User: A methionine sits in the middle of this site on L-2-amino-thiazoline-4-carboxylic acid hydrolase from Bacillota, and an 87-residue minibinder is drawn up against it.

Target: MSITNEAKIKDPSTQAMRGLCAKRATTICYMIDEAKKLGLDDAFARKAIWQYGLDIGNEIKKQMKDPSDMVEFAEFFGIGFDKNIYEMQTVAADAEKLHIDFHYCPYVAQWLKMGRPVAELDRLCDIAMEGDRAIGACFEDFKFTLGKTIAQGNCVCEIRFDKVGK

Starting binder: MRDFKDDKDDDDDDREDDGYFRKRVMKEMKEEMKEAIFFIAVLIEEFDEKKNGRDDDKDTREMEEEFIERIIIALIRIFKEDFFEFF

A model of the two together, with the target as the first chain:
């Protein structure tokens, strides 16, 4: 299995912001490595990223007029530097769903640069996505689903928010 | 992990504004530090639970101190370069 993760947007500001993403990617790996030296597994990382994601999701919720409104929720994504960092493409956005494809992953890029085995990347990505799962969990009416990912050898990461009951 | 909200500024169309970029960098660094603090807190809690019933042993205390030191050193290494590069 090979990983394809080539950036098309290469302006200095986007590259600088991706550098900060790389530090987060590095932190995740180092914390897991230290935990394993003490006989722990990586469950703490999911828990910590979950707590961080709850803070993000609750902050979004405070800014919304109607926390059940998927159209309003969508306004918090794909804006400013984030659109360029991940090369986001909205594939569906309406009252019932927000589906975004990320065409570039700066975390996968950093893990490969660090020499992490390709077989590790799917799990590392899944751990990192605990934040988005927590964001979704802040909203009674939304469900987050992570689809195919670049870390699995796919062309994109499939970020999917759907209204519950669909 | 991406930032969930842009800060609304009067210069929405001015993406070359150094003030806007620097503000976004500062916000991102603060959020990454916050996440790292969650890592530290949860990891210490999990380690304390694992060593349950051994917390008064000299060897157990030395192992905990070594662990905390390694975590602090790793975080300093990760964030040190960003601090001097952007500040």
């Amino acid at each position: 299995m090979s990983i394809t993760n080539e950036a098309k947007i290469k302006d200095p500001s986007t590259q600088a912001m991706r550098g900060l993403c790389a530090k987060r990617a590095t932190t995740i790996c180092y914390m897991i490595d230290e935990a394993k030296k003490l006989g722990l597994d990586d469950a703490f990382a999911r828990k910590a990223i979950w707590q961080y994601g709850l803070d993000i999701g609750n902050e979004i919720k405070k800014q919304m007029k109607d926390p059940s409104d998927m159209v309003e929720f969508a306004e918090f994504f794909g804006i400013g530097f984030d659109k360029n960092i991940y090369e986001m493409q909205t594939v569906a956005a309406d009252a019932e769903k927000l589906h975004i494809d990320f065409h570039y992953c700066p975390y996968v890029a950093q893990w490969l640069k660090m020499g992490r085995p390709v077989a590790e990347l799917d799990r590392l990505c899944d751990i990192a996505m605990e934040g988005d799962r927590a964001i979704g969990a802040c909203f009674e009416d939304f469900k987050f689903t992570l689809g195919k990912t670049i870390a699995q050898g796919n062309c994109v990461c499939e970020i999917r928010f759907d209204k519950v009951g669909k | 992990m991406r930032d969930f909200k842009d800060d609304k500024d009067d210069d929405d169309d001015d993406r070359e504004d150094d003030g806007y970029f620097r503000k976004r960098v500062m916000k991102e660094m603060k959020e990454e530090m916050k996440e790292a603090i969650f890592f530290i807190a949860v990891l210490i809690e999990e380690f304390d639970e694992k060593k349950n019933g051994r917390d008064d042993d000299k060897d157990t205390r030395e192992m905990e101190e070594e662990f905390i030191e390694r975590i602090i050193i790793a975080l300093i290494r990760i964030f040190k370069e960003d601090f001097f590069e952007f500040f």

How do they meet?

Reply: That methionine is the target's Met31, and both binder helices touch it. The first helix runs from the target's Met17 and Phe81 past Tyr52 to Phe44, while the second follows the target's Lys23, Tyr30, Glu34 and Leu38. All structures and binding effects here come from computation rather than measurement. Each mutant is made from, and compared with, the incumbent, the best design so far.

User: What does I78V do in the binder's second helix?

Reply: The calculation has no real preference. Ile78 lies against the target's Lys23, Thr26, Thr27 and Tyr30, and the shorter valine reaches only Lys23 and Tyr30. The threonine contacts appear dispensable, and the starting design remains the incumbent.

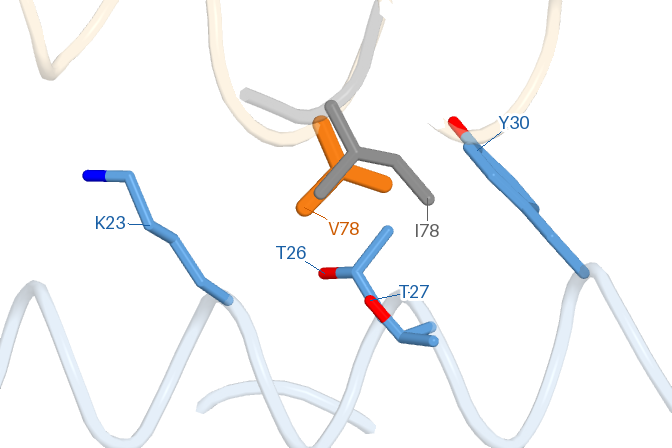
I78V beside the target's Lys23, Thr26, Thr27 and Tyr30, with the old side chain gray, the new one orange and target residues blue. In every panel, a dashed line is a polar contact in that particular model; the text counts only contacts that most of the models share.

User: And L75F, a turn earlier?

Reply: It is disfavored by the calculation. The binder's Leu75 rests on the target's Met31. The phenylalanine cannot be placed reliably, so crowding by its rigid ring is only a guess. Leucine stays.

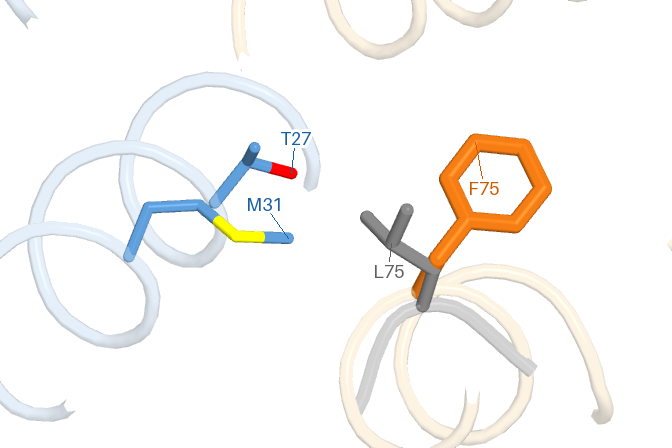
L75F with the target's Thr27 and Met31.

User: What about A74M next door?

Reply: The calculation favors this mutant. The binder's Ala74 only grazes the target's Tyr30, whereas methionine lies against both Tyr30 and Met31. A long, flexible, nonpolar side chain probably covers surface that alanine leaves open. A74M enters the incumbent.

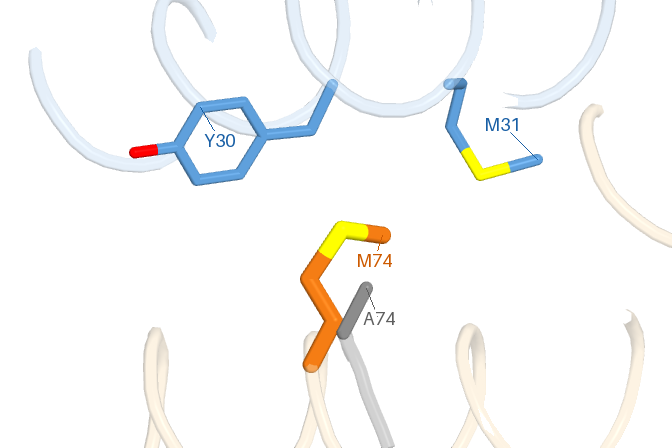
A74M with the target's Tyr30 and Met31.

User: How does F39M fare in the first helix?

Reply: It is favored and carried forward alongside A74M. The binder's Phe39 sits in a largely hydrophobic pocket formed by the target's Thr27, Ile28, Met31, Phe44, Ala45, Ala48 and Ile49. Methionine gives up Thr27 and Ile49, but the binder's Glu35 now reaches Ile49 and its Ile40 reaches Met31. The more pliable side chain may let the helix settle better, even with fewer contacts of its own.

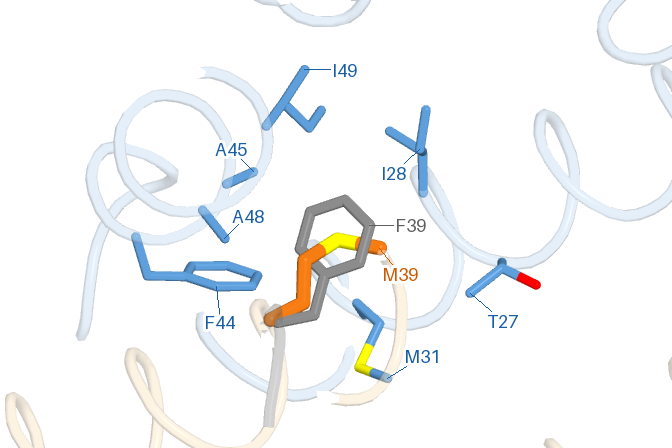
F39M among the target's Ile28, Met31, Phe44, Ala45 and Ala48.

User: Does E45Q make a difference?

Reply: The prediction hardly moves, so the incumbent stands. The binder's Glu45 only brushes the target's Lys47, and glutamine finds no lasting partner. That charge seems too peripheral to matter.

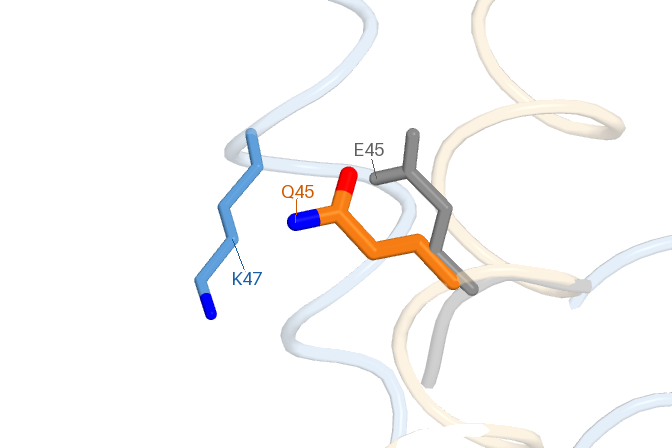
E45Q near the target's Lys47.

User: What happens with R24N?

Reply: It is neither favored nor disfavored, and is not kept. The binder's Arg24 lies along the target's Met17 and Phe81 and forms a salt bridge with its Asp82. Asparagine retains only Phe81, which suggests that the bridge adds little.

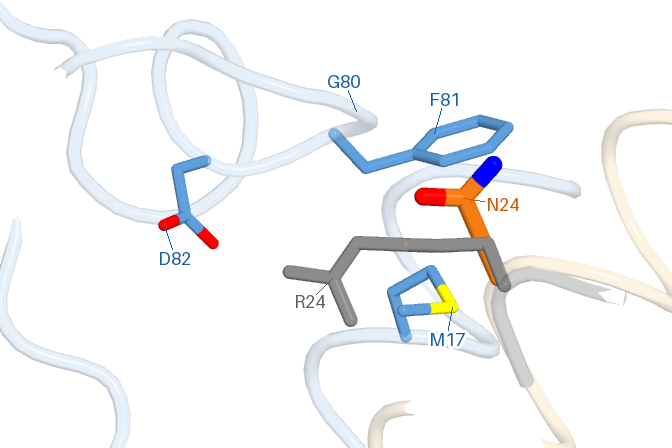
R24N with the target's Met17, Phe81 and Asp82.

User: And T60N, in the second helix?

Reply: The result is level with the incumbent, which stays. Neither threonine nor asparagine has a consistent contact with the target from here.

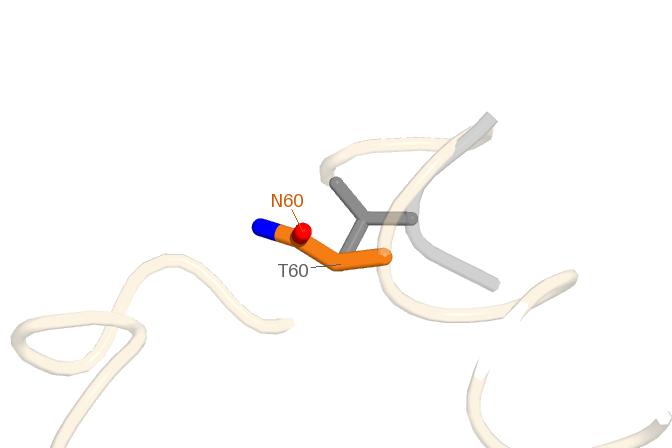
T60N, with no target residue close enough to be drawn.

User: E31F replaces a charge with a ring. What follows?

Reply: The calculation is indifferent, and glutamate stays. Both side chains touch the target's Tyr52. In the mutant, the binder's Met39 and Leu43 gain the target's Ile49 and Leu40, while its Phe38 and Val42 lose Tyr52 and Ala48. The changes may simply cancel.

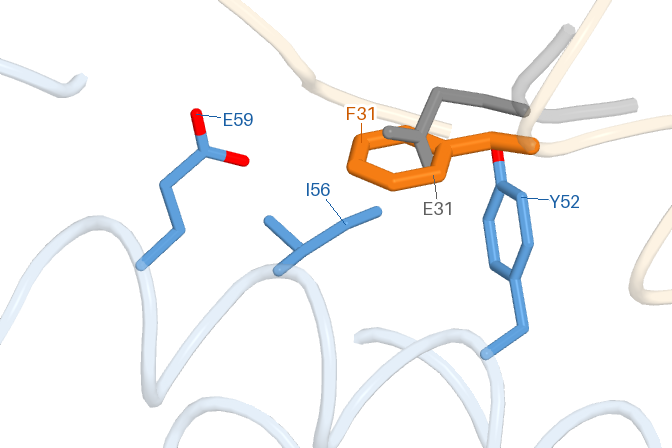
E31F with the target's Tyr52, Ile56 and Glu59.

User: What about D82S, near the binder's end?

Reply: It makes no appreciable difference and is set aside. The binder's Asp82 leans on the target's Lys23, whereas serine only skims Lys23 and Leu20. The binder's Glu81 picks up a salt bridge to that lysine, perhaps offsetting contacts lost by its Ile78 and Phe79.

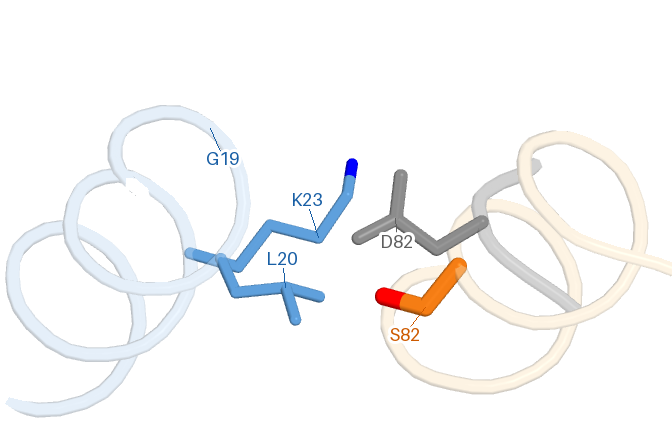
D82S with the target's Gly19, Leu20 and Lys23.

User: How does F67L compare?

Reply: The two come out about even, so phenylalanine remains. The binder's Phe67 touches the target's Glu34 and Leu38, and leucine keeps only Leu38. An aliphatic side chain apparently covers that nonpolar spot well enough.

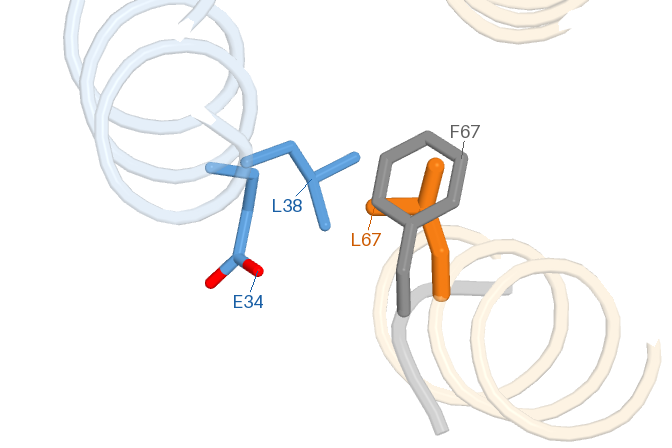
F67L with the target's Glu34 and Leu38.

User: And R70Y, one turn along?

Reply: The calculation disfavors it, and arginine stays. The binder's Arg70 forms a salt bridge with the target's Glu34, though it also lies near the like charge of Lys37. Tyrosine still touches Glu34 but cannot pair charges with it. Losing the bridge probably costs more than removing the repulsion saves.

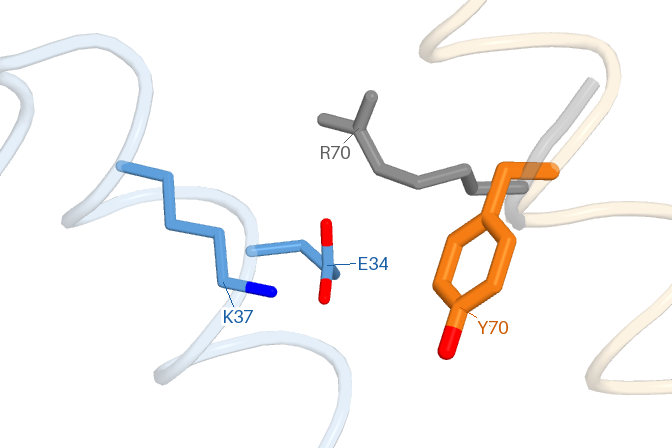
R70Y with the target's Glu34 and Lys37.

User: What does R24I give?

Reply: Predicted binding is much the same, and the incumbent holds. Isoleucine preserves the arginine's contacts with the target's Met17 and Phe81, without the bridge to Asp82. Elsewhere, the binder's Glu31 gains a hydrogen bond to the target's Tyr52, and its Tyr20 leaves Phe81.

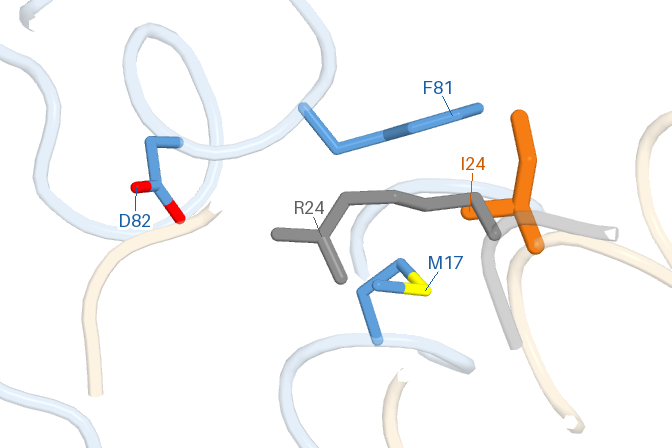
R24I with the target's Met17, Phe81 and Asp82.

User: And R24Q?

Reply: It too is a draw and is not adopted. Like asparagine, glutamine touches only the target's Phe81. Every residue tried here reaches that ring, and neither charge nor contact with Met17 seems necessary.

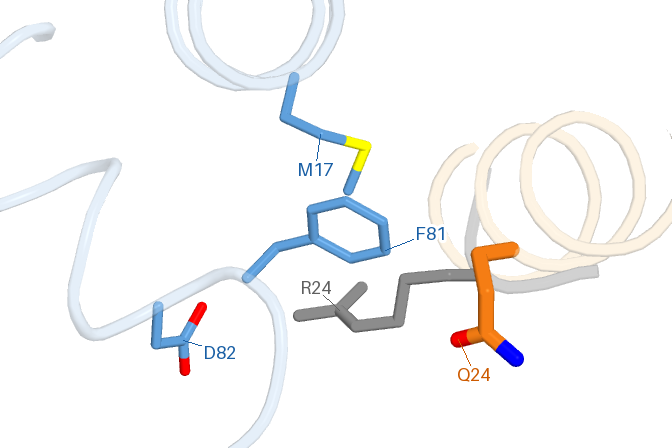
R24Q with the target's Met17, Phe81 and Asp82.

User: What about R15Y, in the binder's opening loop?

Reply: The calculation leans neither way, leaving the incumbent in place. Arginine has no persistent hold on the target here, and tyrosine acquires none.

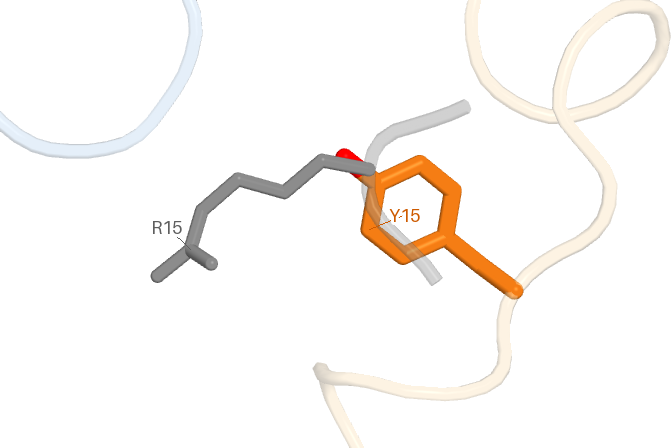
R15Y, with the old binder laid onto the new pose and no target residue close enough to be drawn.

User: Where does E46L land?

Reply: About where the incumbent does, so it is dropped. The binder's Glu46 touches the target's Phe44 and sits near the like charge of Asp41. Leucine removes that repulsion but only just reaches Phe44, and the binder's Met39 and Leu43 lose the target's Ile28 and Ala35. Any relief may be spent on looser packing.

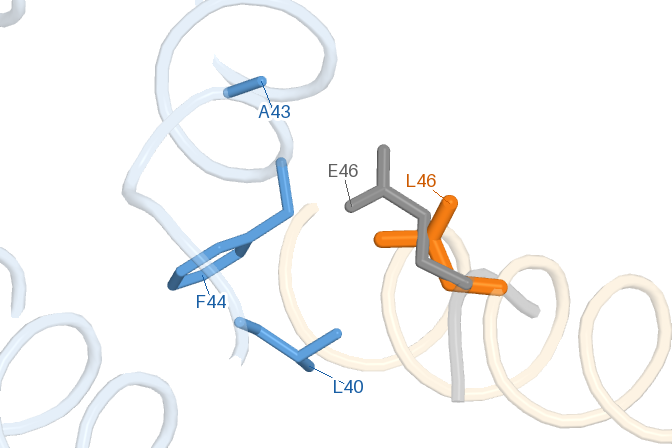
E46L with the target's Leu40, Ala43 and Phe44.

User: What is the effect of E35M?

Reply: There is essentially none, and glutamate remains. The binder's Glu35 touches the target's Arg24, Ile49 and Tyr52, forming a salt bridge with the arginine. Methionine keeps Arg24 and Tyr52 as neighbors, while the binder's Glu32 takes over the bridge, which may explain the tolerance.

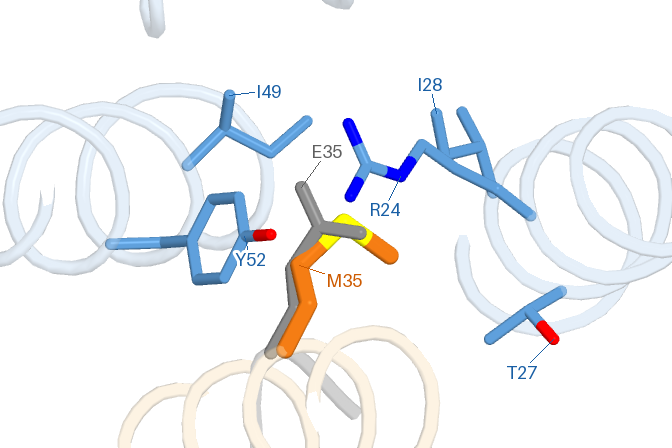
E35M with the target's Arg24, Ile49 and Tyr52.

User: How does I78F turn out?

Reply: It is favored by the calculation and joins the incumbent. The binder's Ile78 now touches the target's Lys23, Thr26 and Thr27, with a backbone hydrogen bond to Lys23. Phenylalanine keeps only the packing against Lys23 and Thr26. Meanwhile the binder's Met74 reaches Thr27, its Phe38 reaches Asp55 and its Glu81 pairs with Lys23, though some other contacts lapse. Valine changed little in the earlier background, so the broad ring may help by reseating its neighbors, but the contacts do not settle this.

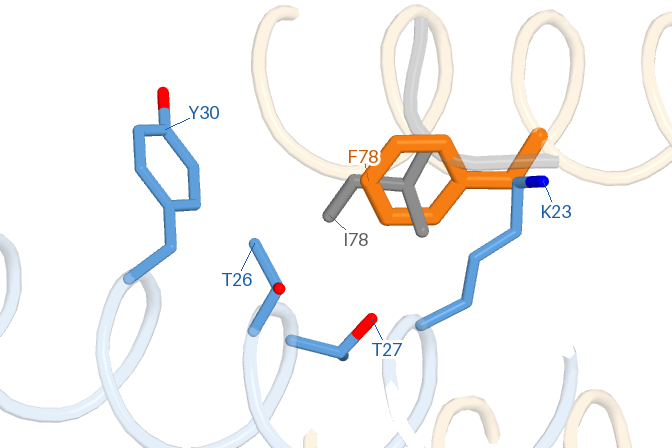
I78F with the target's Lys23, Thr26, Thr27 and Tyr30.

User: Which design is best overall?

Reply: The one carrying F39M/A74M/I78F. It is favored over the start by a large margin, and its interface is predicted with confidence.

Final binder: MRDFKDDKDDDDDDREDDGYFRKRVMKEMKEEMKEAIFMIAVLIEEFDEKKNGRDDDKDTREMEEEFIERIIIMLIRFFKEDFFEFF

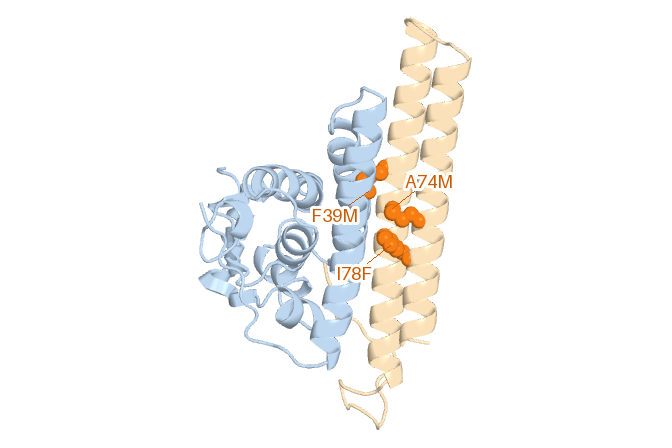
The final complex, with the target pale blue, the binder pale orange and side chains that differ from the start as orange spheres.

User: So what does this target want from a binder?

Reply: The predictions favor flexible nonpolar side chains around the target's Met31: methionine at binder position 39, in the pocket beside Phe44 and Ala48, and methionine at 74, against Tyr30. They also favor phenylalanine at 78, over the target's Lys23 and Thr26, and arginine at 70, paired with its Glu34. The binder's Phe21, Phe38, Val42 and Phe47 add modelled hydrophobic contacts, but their importance is untested.

Binder positions 24, 31, 35, 45, 46, 67 and 82 tolerate the substitutions tried, as do 15 and 60, which lack lasting target contacts. The changes to avoid, by these predictions, are phenylalanine in place of the binder's Leu75 and tyrosine in place of its Arg70.